Side-chain preferences of a minibinder against a bacterial transcription elongation factor

A binder for this site must cover nonpolar side chains and exposed glycines while also satisfying the backbone groups and basic residues that lie among them. The target is a transcription elongation factor from Gammaproteobacteria, and the design is a 63-residue minibinder.

Target sequence: MPADFNKAQLHDLILNALQGLVDNAQAAVDRAYEAATHEENIAENKYDTLGLEASYLTQGQSRRLAQCESDLAAFKALTPRPFSANDPITIGALVQVIDDKNREQAFFLGPSAGGVKVRFQECDVVMITPEAPLGKALLNGAVGDEIAVPISGRVARYEITHIN

Starting binder: SNIDLENFNFQGNKEELKELIKEYKAEGRMEEIVKAYLLQWYGIPDVDEEDMEEVKKEFLSLL

Predicted structure:
């Protein structure tokens, strides 16, 4: 298993991915706004309902944009640091595991943006948060720990193999 | 509308999840929301049939 990595490089990759999500959310807000303003040129009450629907769409897209911006800000405030096998897993740790299907997986324990994925050193790294069941189970863990996470109707098992 | 599941944060509130489940159920797209949920909440990259059916059942029970 590769032992080398650059936490600053990973941090930059995460920030770039989160910026991409902000850009996509902003574009969605722009499209919803254009739809709402296009409707204002239509006479009669039949378009009051369409204007209301466009307003709801714009509000929802603005809420998503605010979430993406909050995610980016939270990771910008994070200072990348290395973890060793003897450090407890906390926010900022890159954790590698083997799951119960013998797949090697890598997670970054982050303050938000669960499910976001980046490619780092030819591996996918998935963001996971301490509020998520897997994130809770990883928190304060160490290399060699076996963790069990209940999922609807079964238990998923992981072994922590590397922390950085 | 067009909620992008890859950008949706399931860490929000349960009421938003219920509304998404209703929307995706009505459109016949339950597998998509289950996959996004399991990735974001459990880090599962490839959802097998057993997990899919169990999580679908759990989601439907929320409605």
């Amino acid at each position: 298993m590769p032992a080398d990595f650059n936490k600053a490089q990973l941090h930059d990759l995460i920030l770039n991915a989160l910026q991409g999500l902000v850009d996509n959310a902003q574009a969605a807000v722009d499209r919803a706004y254009e739809a709402a303003t296009h409707e204002e040129n239509i006479a009669e009450n039949k378009y009051d309902t369409l204007g209301l629907e466009a307003s709801y769409l714009t509000q929802g897209q603005s809420r998503r944009l605010a979430q993406c911006e909050s995610d980016l800000a939270a990771f910008k405030a994070l200072t990348p640091r290395p973890f060793s096998a003897n450090d407890p897993i906390t926010i900022g740790a890159l954790v590698q595991v083997i799951d119960d299907k013998n797949r090697e997986q890598a997670f970054f324990l982050g303050p938000s943006a669960g499910g976001v994925k980046v490619r780092f050193q030819e591996c996918d790294v998935v963001m996971i948060t301490p509020e998520a069941p897997l994130g809770k189970a990883l928190l304060n863990g160490a290399v060699g720990d076996e963790i069990a996470v209940p999922i609807s109707g079964r238990v998923a098992r992981y072994e922590i193999t590397h922390i950085n | 509308s067009n909620i992008d599941l890859e950008n949706f944060n399931f860490q929000g509130n349960k009421e938003e999840l219920k509304e998404l489940i209703k929307e995706y159920k009505a459109e016949g797209r339950m597998e998509e929301i289950v996959k996004a949920y399991l990735l974001q909440w459990y880090g599962i990259p490839d959802v097998d049939e057993e997990d899919m059916e169990e999580v679908k059942k759990e989601f439907l029970s929320l409605l």

All structures and effects on binding described here are computed predictions, not laboratory measurements. Each variant makes one replacement in the incumbent, the best binder so far, and is carried forward only if it improves on it.

The first replacement, W41Q, removes a helix 2 tryptophan resting on target A132 and P133. The predicted complex is tighter, and this variant becomes the incumbent. Glutamine keeps both contacts and gains a backbone-to-backbone hydrogen bond with target L134, while binder Q40 gains a bond to the backbone of target G114. A smaller, polar residue may let the helix seat better.

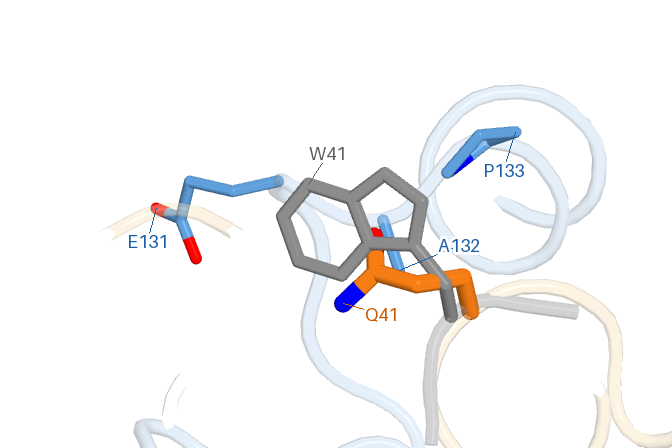
W41Q beside target E131, A132 and P133, with the old side chain gray, the new orange and target residues blue. Each close-up shows one of several predicted models, with close polar atoms joined by dashes; the discussion ignores those that don't recur across predictions.

L39A shortens a helix 2 leucine lying against target V126. Under this replacement, predicted affinity falls steeply. The binder can no longer be placed reliably, perhaps because alanine cannot reach the valine.

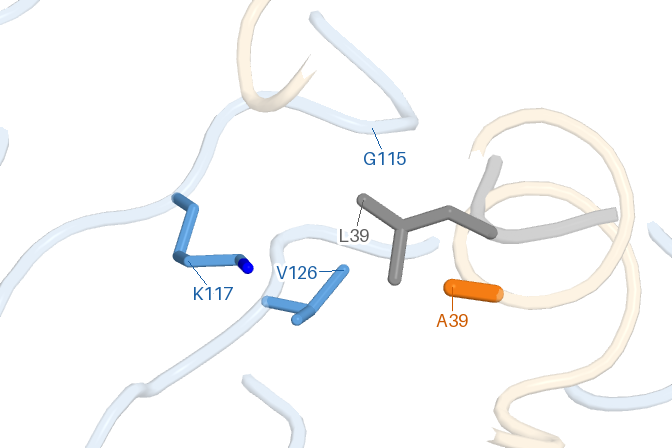
L39A with target G115, K117 and V126.

F8E puts an acid in place of a loop phenylalanine that grazes target R64. Here the replacement lowers predicted binding. Glutamate finds no lasting partner despite the nearby arginine, and binder D51 loses its packing against target R154. The ring may help organize the loop.

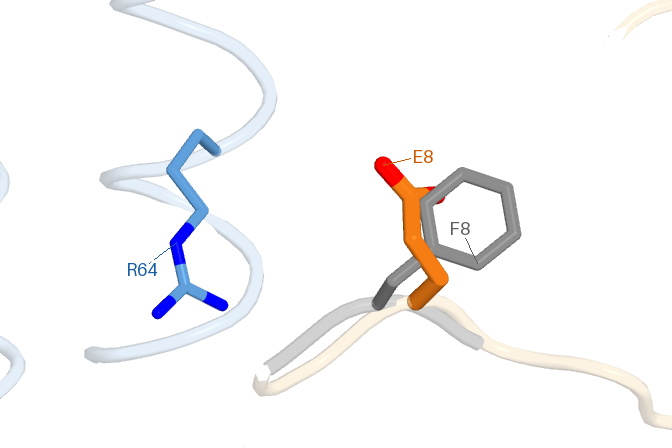
F8E with target R64.

Q40F replaces the helix 2 glutamine that covers target G114 and G115 and bonds to the G114 backbone. The modelled complex is much looser. Phenylalanine keeps only G115, and binder L39 leaves target V126, although binder E54 now meets target S152. The ring cannot replace the hydrogen bond and probably crowds the glycines.

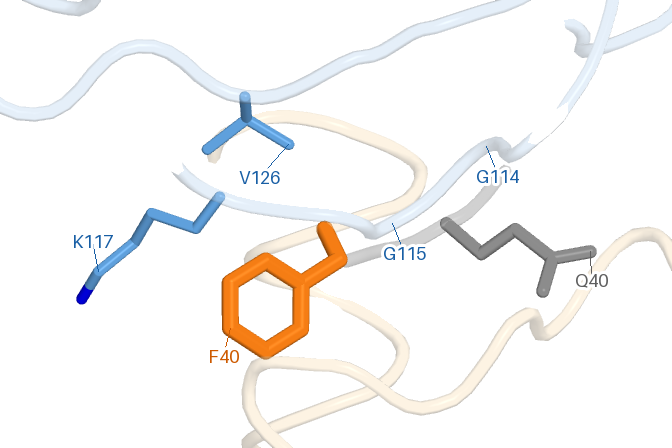
Q40F with target G114, G115, K117 and V126.

Q40L offers the same two target glycines a leucine. Under it, computed affinity drops sharply, and no dependable binding geometry emerges. Since two differently shaped nonpolar residues fare badly, the amide is probably what this spot requires.

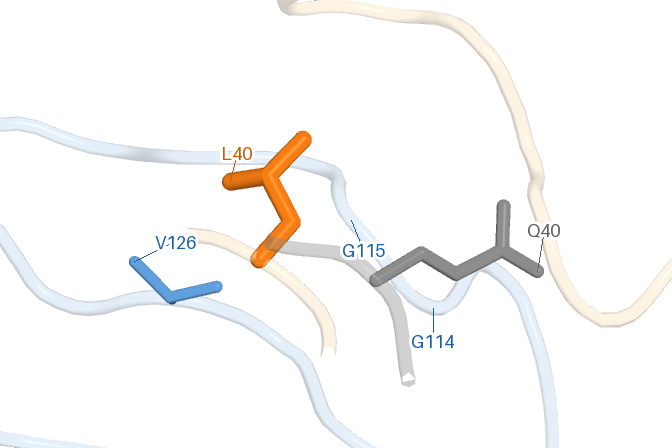
Q40L with target G114, G115 and V126.

L38K introduces a charge at a helix 2 leucine that only brushes target I151. Here predicted binding is greatly reduced. The binder's placement becomes uncertain; so light a contact suggests that the leucine also supports the binder's own fold.

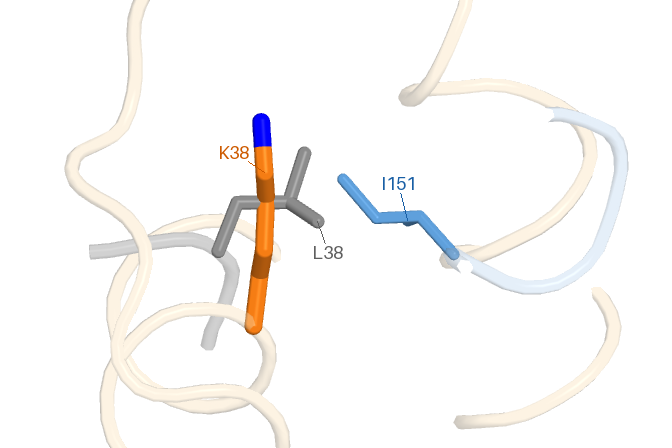
L38K with target I151.

D51V removes a helix 3 aspartate that lies against target R154 and forms a salt bridge with it. The complex is expected to be far looser. Valine still touches R154, binder E50 takes over the bridge and binder L38 meets target I151. However, binder L39 loses target V126 and binder D48 loses its bridge to target K101, suggesting a costly shift.

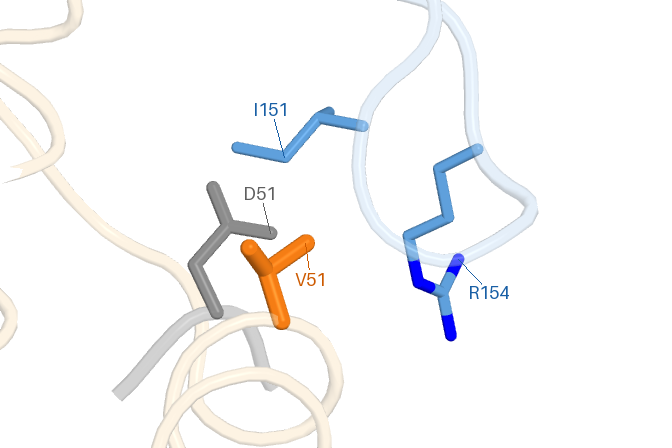
D51V with target I151 and R154.

D51H exchanges that same partner of target R154 for histidine. With this replacement, modelled affinity goes down. Histidine touches target I151 and R154, binder L38 reaches I151, and binder D48 switches from target K101 to R154. A bridge supplied from elsewhere again seems a poor substitute.

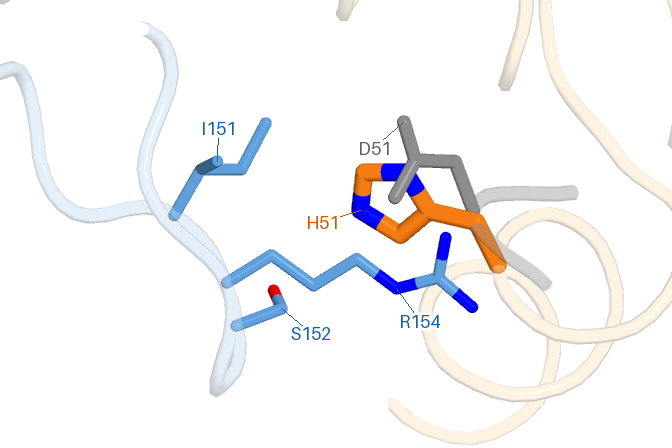
D51H with target I151, S152 and R154.

D46Q neutralizes a loop aspartate that, in the incumbent, scarcely reaches target R103. Here the change weakens predicted binding. Glutamine's contact is equally marginal, so contacts offer no explanation; longer-range attraction to the arginine may be lost.

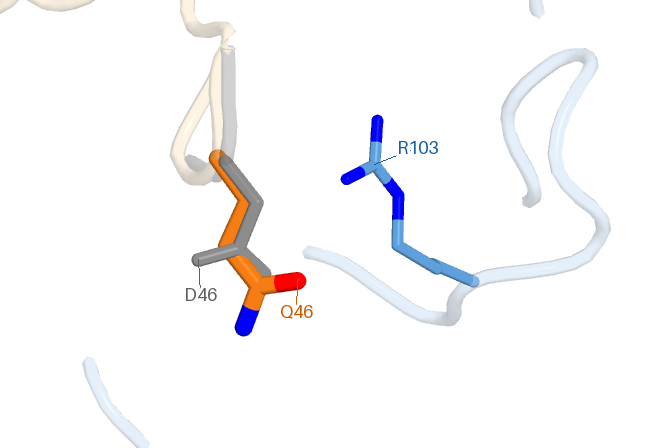
D46Q with target R103.

P45N replaces a loop proline set against target R103 and Q105. The predicted complex is about as tight as before, and proline stays. Asparagine instead hydrogen-bonds to target K117, and binder L39 gains target G115, apparently an even trade.

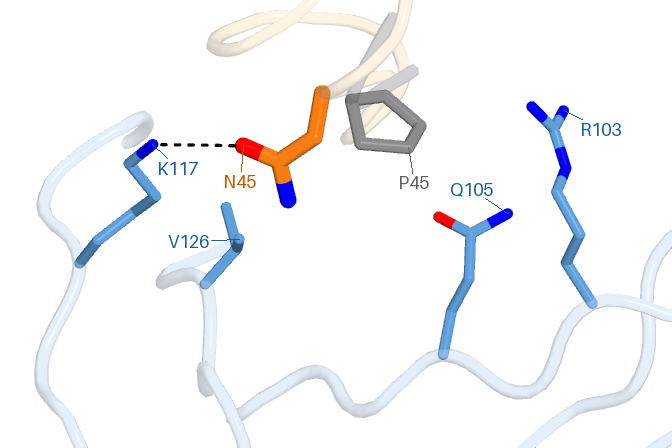
P45N with target R103, Q105, K117 and V126.

D51E lengthens the acid paired with target R154. Under this replacement, expected affinity declines. Glutamate forms salt bridges with target K101, R103 and R154, but binder Q40 loses its bond to target G114. Length as well as charge appears to matter for keeping helix 2 aligned.

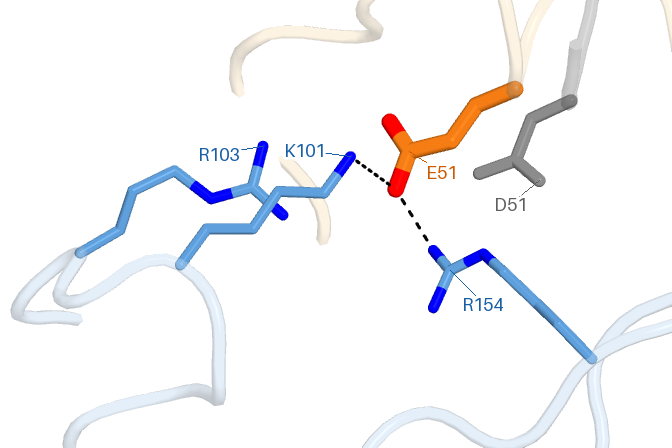
D51E with target K101, R103 and R154.

Y42I replaces a helix 2 tyrosine nestled among target P133, V149 and I151, whose backbone bonds to target Y158. Here computed binding falls drastically. No reliable arrangement is found, probably because a short, branched side chain cannot fill the ring's space.

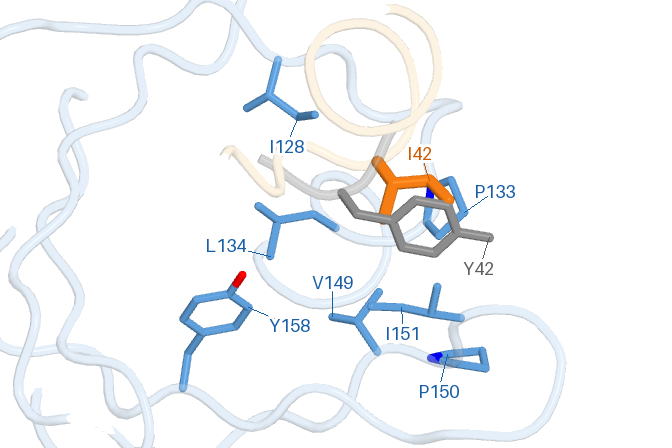
Y42I amid target residues including P133, V149, I151 and Y158.

E54N alters a helix 3 glutamate in glancing contact with target S152. The modelled complex is tighter, making this variant the incumbent. Asparagine settles against S152 and forms reciprocal hydrogen bonds, each residue's side chain engaging the other's backbone. The shorter amide seems to match this loop's spacing.

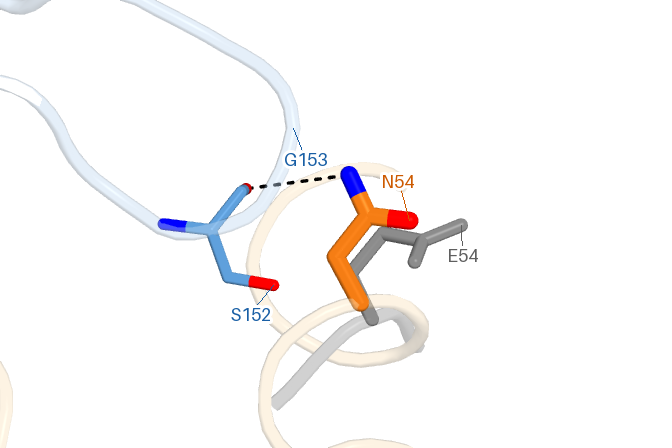
E54N with target S152 and G153.

Q11N shortens a loop glutamine resting on target E131. Under it, predicted affinity goes up, and the replacement is kept. Asparagine preserves the contact and adds a hydrogen bond to the E131 backbone, probably because its amide is better positioned.

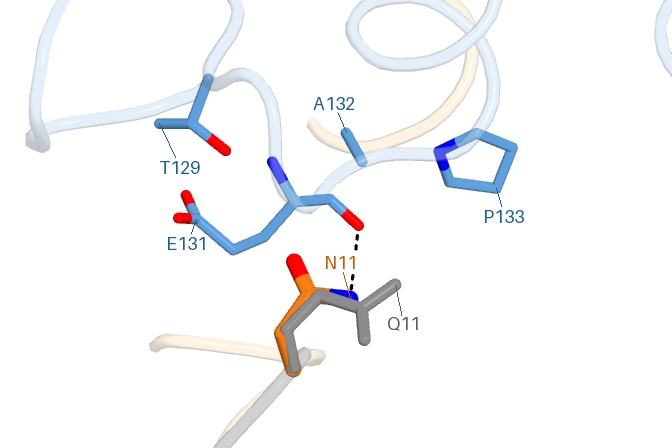
Q11N with target T129, E131, A132 and P133.

I3D places an acid at a loop isoleucine that skims target R64. Here predicted binding stays level, and the incumbent stands. The aspartate's backbone and binder N7 both hydrogen-bond to R64, but such bonds may do little more than replace water.

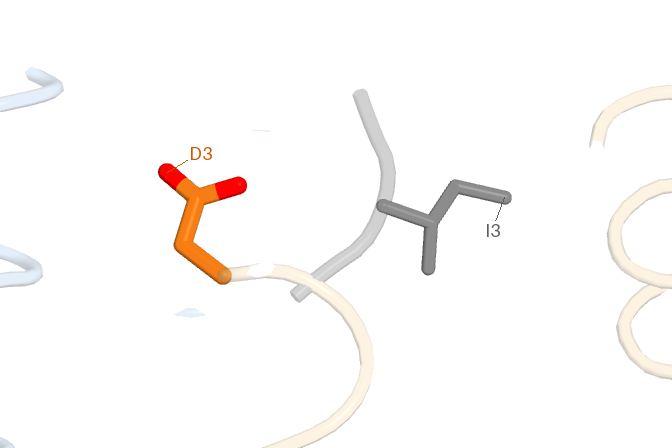
I3D, with the old binder laid onto the new pose.

Q41M replaces the glutamine that touches target A132 and P133 and shares a backbone bond with target L134. The computed complex is looser. Methionine retains all these contacts, so they do not explain the loss. Glutamine's advantage over both methionine and tryptophan suggests a preference for polarity.

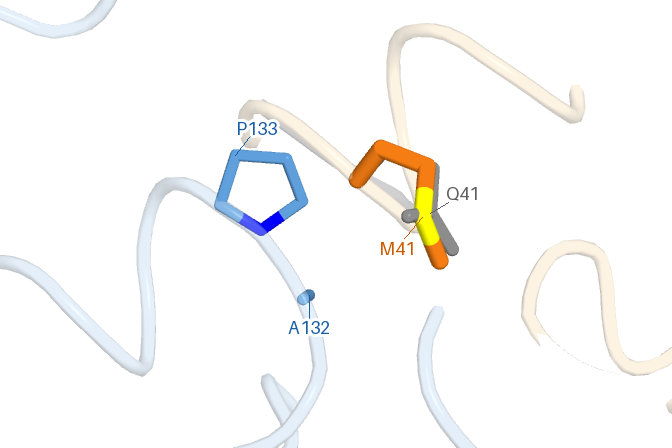
Q41M with target A132 and P133.

Y42F removes the hydroxyl from the ring lying among target P133, V149 and I151. Under this replacement, modelled affinity holds steady, and tyrosine is retained. Phenylalanine reproduces the packing and the backbone bond to target Y158, implying that the ring matters and the hydroxyl is dispensable.

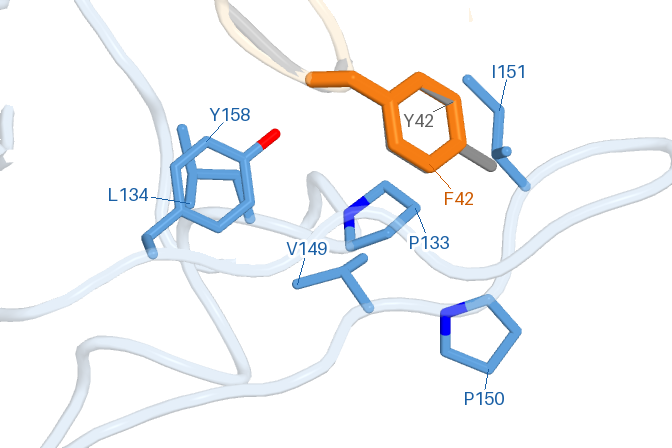
Y42F amid target residues including P133, V149, I151 and Y158.

N2L replaces a loop asparagine whose backbone bonds to target R64. Here expected binding is essentially unchanged, and the replacement is not kept. Leucine makes no persistent contact, so that bond probably contributes little.

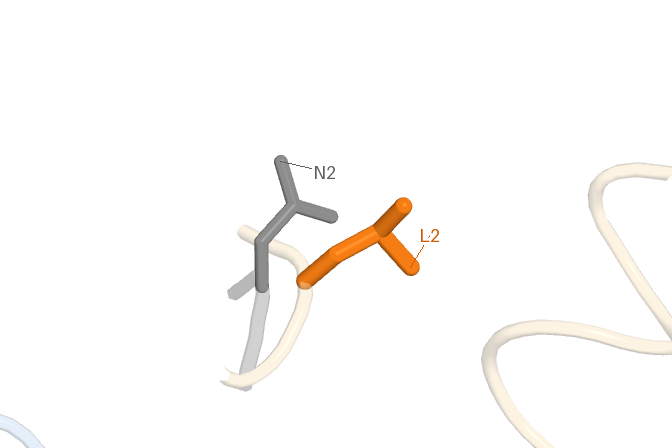
N2L in close-up.

The best design carries Q11N/W41Q/E54N. It is predicted to bind far better than the starting binder, with a confidently modelled interface.

Final binder: SNIDLENFNFNGNKEELKELIKEYKAEGRMEEIVKAYLLQQYGIPDVDEEDMENVKKEFLSLL

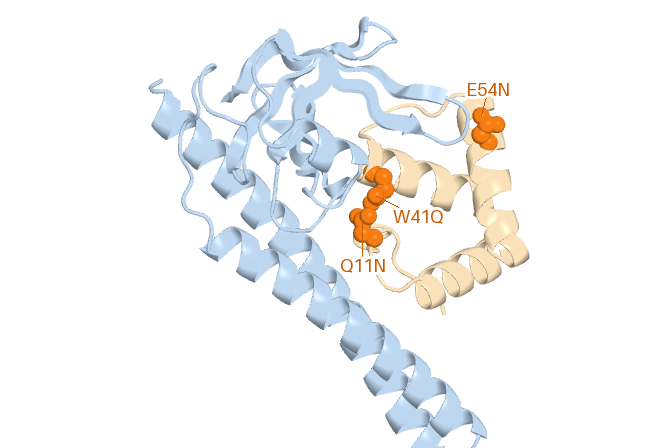
The final complex, with the target pale blue, the binder pale orange and the side chains of Q11N/W41Q/E54N as orange spheres.

The predictions favor an interface centered on the binder's helix 2. Its nonpolar contacts call for leucine at 38 beside target I151, leucine at 39 over target V126, and an aromatic ring at 42, tyrosine or phenylalanine, among target P133, V149 and I151. Between them, glutamine is preferred at 40, where it bonds to the backbone of target G114, and at 41, over target A132 and P133.

Around this center, the predictions favor short polar side chains on the binder: asparagine at 11 and 54 for the backbone of target E131 and S152, aspartate at 51 for target R154, and aspartate at 46 near target R103. They argue against nonpolar replacements at binder positions 40 and 41, shrinking L39, removing the ring at 42, lysine at 38, glutamate at 8, and lengthening or neutralizing D51. Binder positions 2, 3 and 45 tolerate the replacements tried. Additional salt bridges appear not to be worth pursuing when they disturb the contacts of helix 2.